The target is an OmpH family outer membrane protein: MRTRLWLALFAAAPLLATGCARHHSQIAVVNVASLEQSWPKFQNYANQLQANFVAIRDSKLKPDEKRRQFAQLSQQSLRWQNEVSNDVRGAVQNIASQRNYQIVVTRQGVAFGGEDITDDVKAALKIPLTSPSPGSTK

The starting nanobody, numbered sequentially along its chain, is: QVQLVESGGGLVQAGGSLRLSCAASGIDDFDDNMAWYRQDPGKQRALVARIMLFGSIKYDDSVKGRFTISRDNAKNTVHLQMNSLKPEDTAVYYCNAFVIDEDKDYWGQGTQVTVSS

Co-folded model of the target and the binder:
Amino acid sequence: MRTRLWLALFAAAPLLATGCARHHSQIAVVNVASLEQSWPKFQNYANQLQANFVAIRDSKLKPDEKRRQFAQLSQQSLRWQNEVSNDVRGAVQNIASQRNYQIVVTRQGVAFGGEDITDDVKAALKIPLTSPSPGSTK
Amino acid sequence: QVQLVESGGGLVQAGGSLRLSCAASGIDDFDDNMAWYRQDPGKQRALVARIMLFGSIKYDDSVKGRFTISRDNAKNTVHLQMNSLKPEDTAVYYCNAFVIDEDKDYWGQGTQVTVSS
Repeated sequence: MRTRLWLALFAAAPLLATGCARHHSQIAVVNVASLEQSWPKFQNYANQLQANFVAIRDSKLKPDEKRRQFAQLSQQSLRWQNEVSNDVRGAVQNIASQRNYQIVVTRQGVAFGGEDITDDVKAALKIPLTSPSPGSTK
Repeated sequence: QVQLVESGGGLVQAGGSLRLSCAASGIDDFDDNMAWYRQDPGKQRALVARIMLFGSIKYDDSVKGRFTISRDNAKNTVHLQMNSLKPEDTAVYYCNAFVIDEDKDYWGQGTQVTVSS
């Protein structure tokens, strides 16, 4: 369910049809894992959540207080996930409107077809097209 | 009560791929933190990837861009897709679950990954 929050937001994008060129598919595809791995904002959130998780886990807090702290951490994680999902949804909606895609889906579960717009989404969100490891361009 | 069973390890040539799987049982709520760790001979287990509550993910820097952790809640399974494998990735890989309500880590038996040059 939690990993599906991202996927559900993309599946509902409305599309505007125009009589423009036939050079692209009516369906676009976004590789969410690639966005997450290249996105400094997302990486910073993950690092902070990991540090806070370890701090709570290794603390001497009583069990009830640990549960409360983990609940607060979980709500912070959800808030950051919602922020990131909204950013991606906005970029996807703009690209779909500009290029007349009827449906935008995530890469997961797509065996074949669709126009891959992952790099266009990265550009719109100012995410580097290459990961922090420069040798992994493709 | 809680049991973690790893699978998918083996021998692979450098540049190849493996997919590790961890089937979890005995967990009433799949909201707990799940992770993959590795252990080299004579060393402590080291974090490779963690998937936290609500899907937030942390990778060790050495595997970013090559490994992907994912969770299938319907099957109570966590996966580690390992691409572009290097001989340095050779280790025993362990599945871990931290069960918040018990304040306790659970571990699988480990699965060997060997990457030949």

Every structure and every effect on binding described here is a computed estimate, presumably a reasonable one, and none has been measured.

The first round makes the edit K58R in the binder's CDR2, where the lysine hydrogen-bonds to target N47 and rests against target Q50. K58R is predicted to be a setback, and the start remains the parent sequence. The variant cannot be placed reliably on the target, so there are no new contacts to explain why keeping the positive charge is not enough.

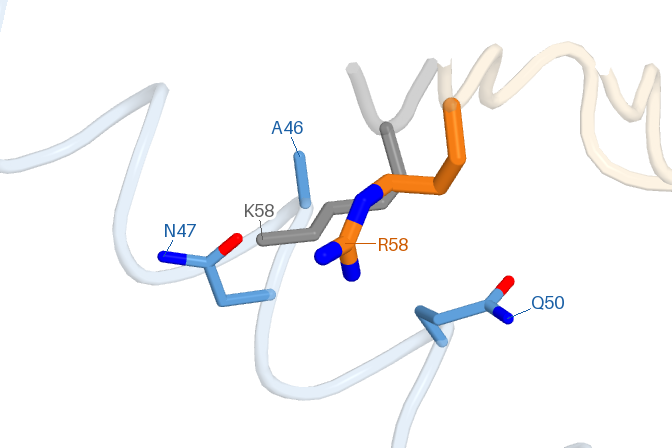
K58R beside target A46, N47 and Q50, with the old side chain in gray, the new one in orange and target residues in blue. Dashes in these pictures mark polar contacts in a single prediction; some don't hold up in repeat predictions, and the text doesn't count them.

Round two tries F98P in CDR3, replacing a ring that lies against target F53, R57 and F70. The predicted affinity conferred by F98P trails far behind that of the parent sequence, and the edit is dropped. No dependable pose emerges. Proline probably gives up the aromatic packing, and it may also distort the base of the loop.

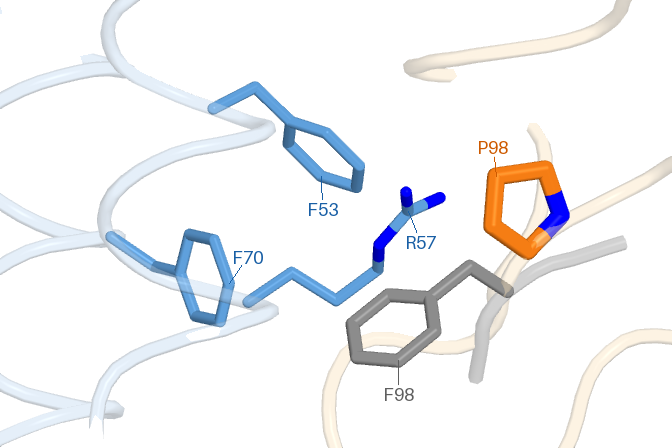
F98P with target F53, R57 and F70.

Round three makes D103V, further along CDR3, where the aspartate touches target K66 and forms a salt bridge with it. The D103V variant is expected to bind more avidly than the parent sequence, and the edit is carried forward.

The valine lies against target K66 and R67, and the pose shifts. Binder F54 reaches target Q81 and binder S56 hydrogen-bonds to the backbone of target A46, while binder K58 loses its bond to target N47. The long hydrocarbon stems of lysine and arginine may suit a nonpolar neighbor, though the gain could also come from the new pose.

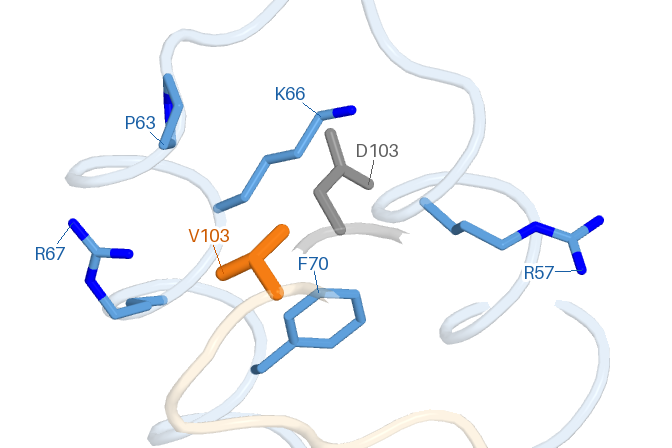
D103V with target R57, P63, K66, R67 and F70.

Round four tries R50D in CDR2. The arginine hydrogen-bonds to target Q50 and leans on target F53, but sits close to the like charge of target R57. The predicted effect of R50D on binding is strongly negative, so arginine stays. The variant has no trustworthy pose. Presumably the short aspartate cannot replace the arginine's contacts, and these matter more than the repulsion.

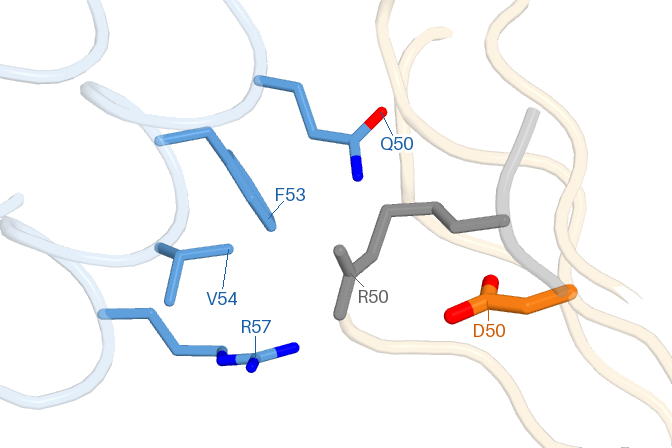
R50D with target Q50, F53, V54 and R57.

In round five the binder is changed by F98R, replacing the ring that meets target F53, R57 and F70. What follows for predicted binding is severe impairment, and the edit is discarded. No reliable placement is found. A plausible reading is that a positive charge fits poorly between two phenylalanines and an arginine, and that this edit, like proline, removes needed packing.

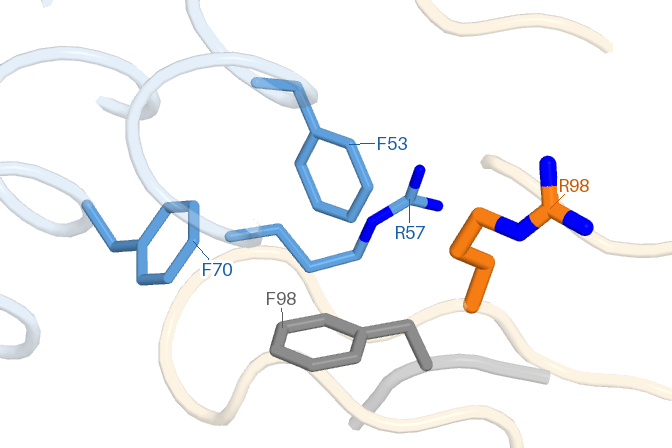
F98R with target F53, R57 and F70.

Round six makes L53P in CDR2, where the leucine by now only grazes target S77. Seemingly, the L53P variant's modelled affinity is higher than that of the parent sequence, and proline is kept. It makes only glancing contact with target L49 and S77, so the contacts do not explain the gain.

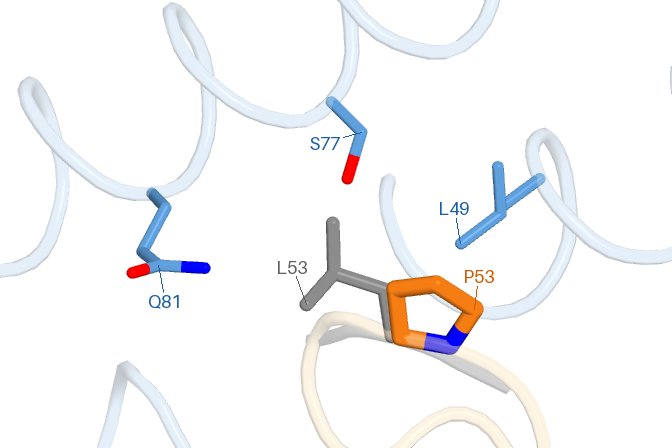
L53P with target L49, S77 and Q81.

Round seven applies F98P to the updated parent sequence, in which the phenylalanine still touches target F53, R57 and F70. F98P is again predicted to be a major setback and is left out. Once more there is no credible pose, which suggests that the edits adopted so far have not eased the reliance on this ring.

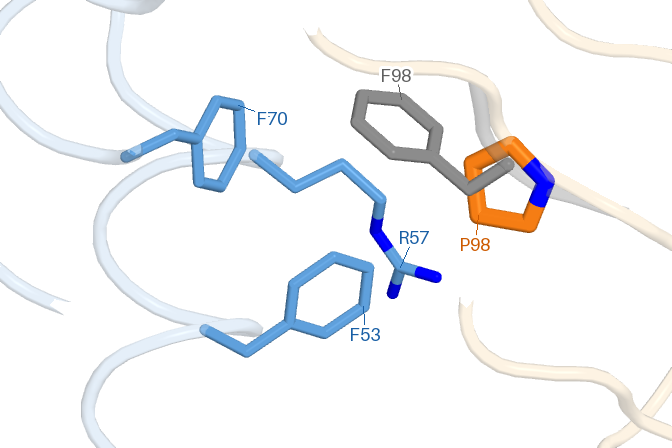
F98P, with the variant laid onto the earlier design's pose, beside target F53, R57 and F70.

Round eight makes S56I in CDR2. The serine touches target A46 and hydrogen-bonds to its backbone, and also has hydrogen bonds to target Q50. The computed affinity conferred by S56I exceeds that of the parent sequence, and the edit is adopted.

The pose shifts, and the isoleucine settles among target F42, A46, L49, W80 and Q81. Binder P53 gains a backbone hydrogen bond to target S77. Binder F54 trades target F42 for S77 and L78, and binder M52 leaves target Q50 and F53. Burying a branched side chain in this largely hydrophobic pocket probably outweighs the serine's hydrogen bonds.

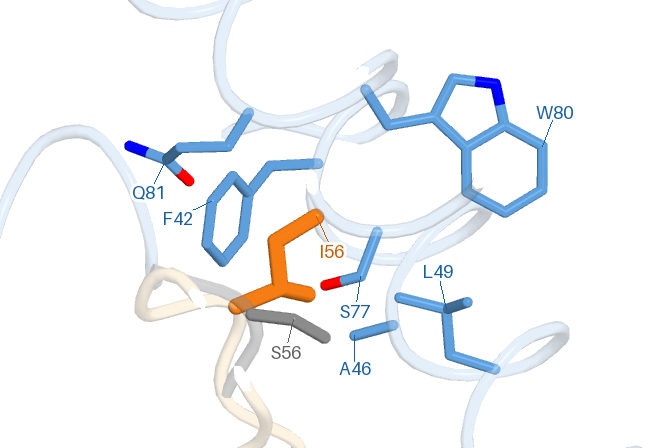
S56I, with the old binder laid onto the new pose, among target F42, A46, L49, S77, W80 and Q81.

Round nine tries D31Y in CDR1, where the aspartate has no consistent contact with the target. The D31Y variant is expected to bind about as well as the parent sequence, and it is not kept. The tyrosine meets target R2, while binder F54 loses target Q81. A contact at the possibly mobile end of the target chain may be worth little.

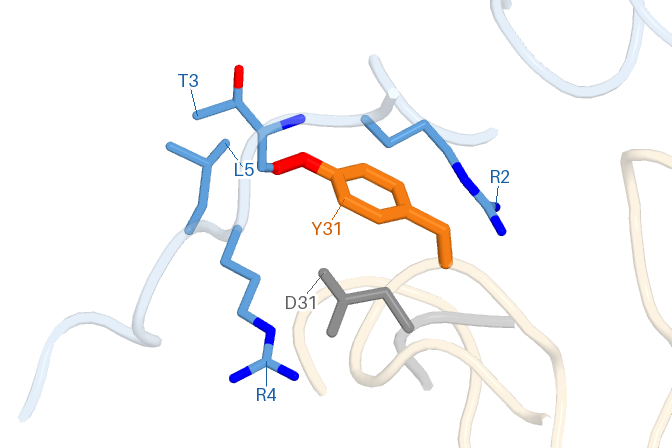
D31Y with target R2, T3, R4 and L5.

Round ten combines M52Y and F54G in CDR2. The methionine touches target A46 and L49, and the phenylalanine covers target S74, S77, L78 and Q81. The predicted effect of the pair on binding is positive, and both edits enter the parent sequence.

The tyrosine lies against target L49, Q50 and F53 and hydrogen-bonds to both the backbone and the side chain of that glutamine. The glycine merely brushes target L78 and Q81. Binder P53 now reaches target S74 and L78, and binder I56 adds target Y45, while binder F98 loses target R57 and binder V103 loses target P63. The tyrosine may anchor the loop while the glycine makes room for its neighbors, but neither edit can be credited alone.

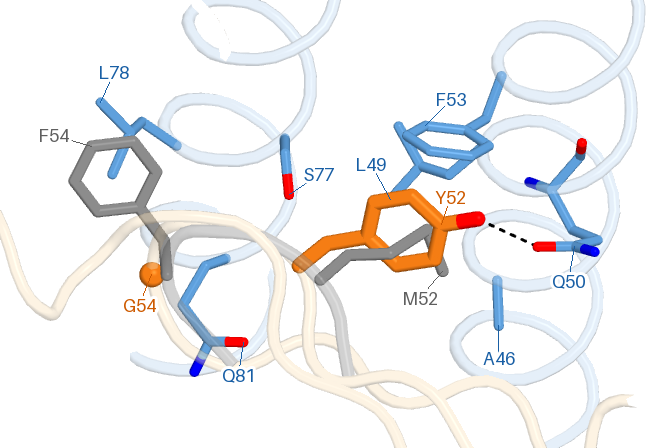
M52Y and F54G with target A46, L49, Q50, F53, S77, L78 and Q81.

In round eleven the binder is changed by I100L, at a CDR3 residue that rests on target F70. What follows for modelled binding is no net effect, and isoleucine stays. Leucine meets the same ring, so either aliphatic shape appears to serve.

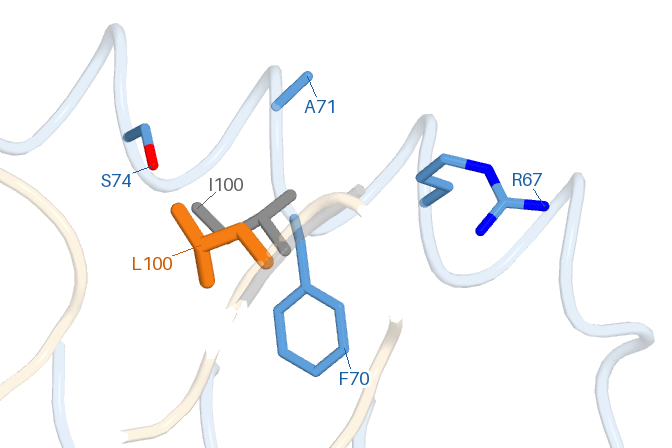
I100L with target R67, F70, A71 and S74.

Round twelve tries K58Y. In the current pose the lysine touches target A46 and Q50 and again hydrogen-bonds to target N47. Seemingly, the K58Y variant's predicted affinity is about the same as that of the parent sequence, which is retained.

The tyrosine lies against all three residues without the hydrogen bond. Binder L47 gains contact with target Q50 and binder Y52 bonds to the backbone of target L49, but binder I56 loses target Y45. These changes may cancel, and neither the lysine's charge nor its hydrogen bond looks essential.

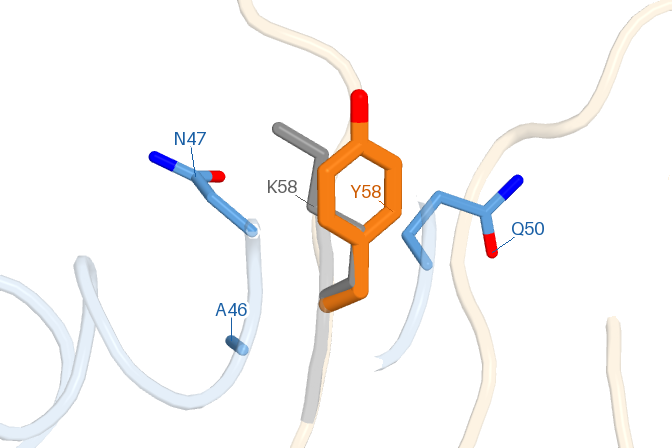
K58Y with target A46, N47 and Q50.

Round thirteen pairs Y52R with Y59F in CDR2. Binder Y52 contacts target L49, Q50 and F53, with hydrogen bonds to the glutamine, and binder Y59 touches target Q37. The pair is predicted to be a setback, and both tyrosines stay.

The arginine still meets target L49 and F53 and bonds to the side chain of target Q50, but no longer rests against that residue or bonds to its backbone. The phenylalanine makes no lasting contact. Binder N33 also loses target F53, binder I56 loses target Y45, and the binder's framework G65 loses its backbone hydrogen bond to target Q37. Either edit, or both, could be loosening the interface.

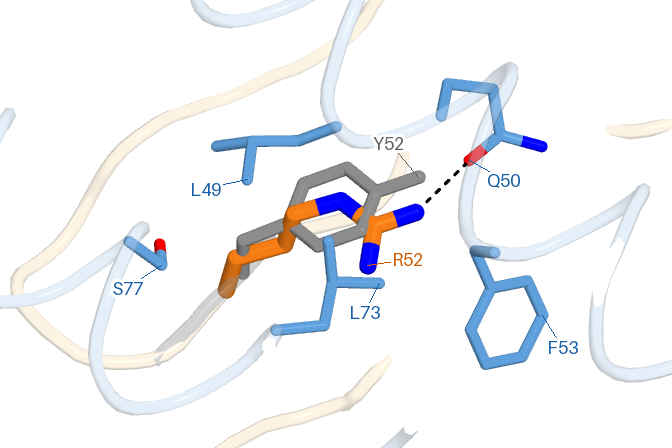
Y52R with target L49, Q50, F53, L73 and S77.

Round fourteen makes D101K in CDR3, where the aspartate's backbone hydrogen-bonds to target R67. The computed affinity conferred by D101K roughly equals that of the parent sequence, and the edit is set aside. The bond persists, and because it uses the backbone, the side chain's charge probably matters little.

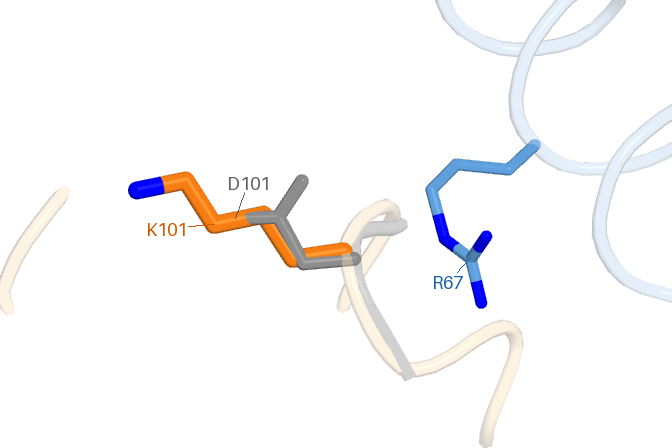
D101K with target R67.

Round fifteen tries P53Q. The proline sits against target S74 and L78, and its backbone hydrogen-bonds to target S77. The P53Q variant is expected to bind about as well as the parent sequence, so proline remains. Glutamine preserves those contacts and adds a hydrogen bond to target S74, perhaps offset by binder N33 parting from target F53.

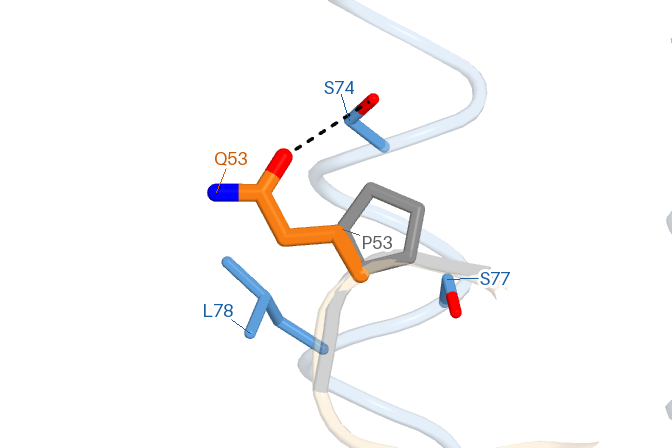
P53Q with target S74, S77 and L78.

Round sixteen tries P53K, replacing the same proline beside target S74, S77 and L78. The predicted effect of P53K on binding is neutral, and the parent sequence stands.

Lysine keeps the contact with target S74 and the backbone bond to target S77, but not the contact with target L78. Binder D32 gains a hydrogen bond to target S74. Binder N33 and Y52 lose their packing against target F53 and Q50 respectively, and binder D101 loses its bond to target R67. In this pose the position seems tolerant, perhaps because proline, glutamine and lysine all supply the backbone bond.

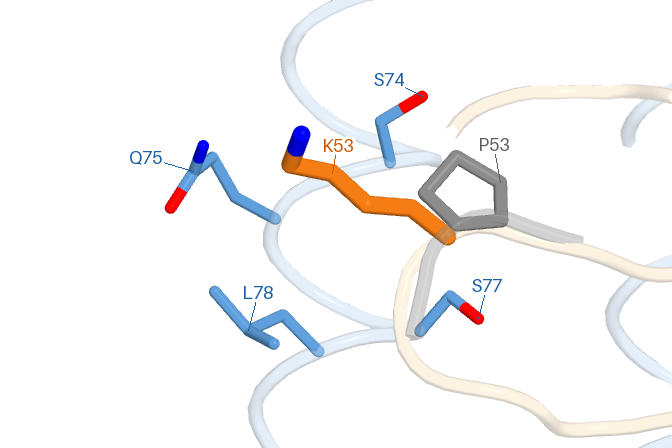
P53K with target S74, Q75, S77 and L78.

The best design overall carries M52Y, L53P, F54G, S56I and D103V. It is predicted to bind far better than the start, with a confidently modelled interface, and its sequence is: QVQLVESGGGLVQAGGSLRLSCAASGIDDFDDNMAWYRQDPGKQRALVARIYPGGIIKYDDSVKGRFTISRDNAKNTVHLQMNSLKPEDTAVYYCNAFVIDEVKDYWGQGTQVTVSS

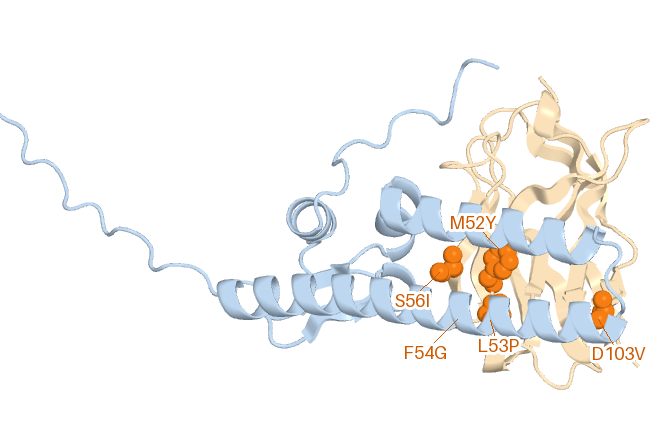
The whole final complex, with the target in pale blue, the binder in pale orange and the side chains that differ from the start as orange spheres.

Against this helical surface, the predictions favor hydrophobic and aromatic packing from CDR2 and CDR3. They favor phenylalanine at binder position 98 against target F53 and F70, a branched nonpolar residue at position 56 in the pocket around target F42, L49 and W80, and valine over aspartate at position 103 beside target K66 and R67. They also favor arginine at binder position 50 against target F53, and tyrosine at position 52 bonding to target Q50, the latter in company with glycine at 54 and tyrosine at 59.

There appears to be latitude elsewhere in the binder: proline, glutamine or lysine at 53, lysine or tyrosine at 58, isoleucine or leucine at 100, and either charge at 101. The predictions argue most strongly against proline or arginine at 98 and aspartate at 50, and also against K58R and the combination of Y52R with Y59F. Charge matching alone looks like a poor guide here, since predicted binding improves when the salt bridge to target K66 is given up and falls sharply when an acid is placed near target R57.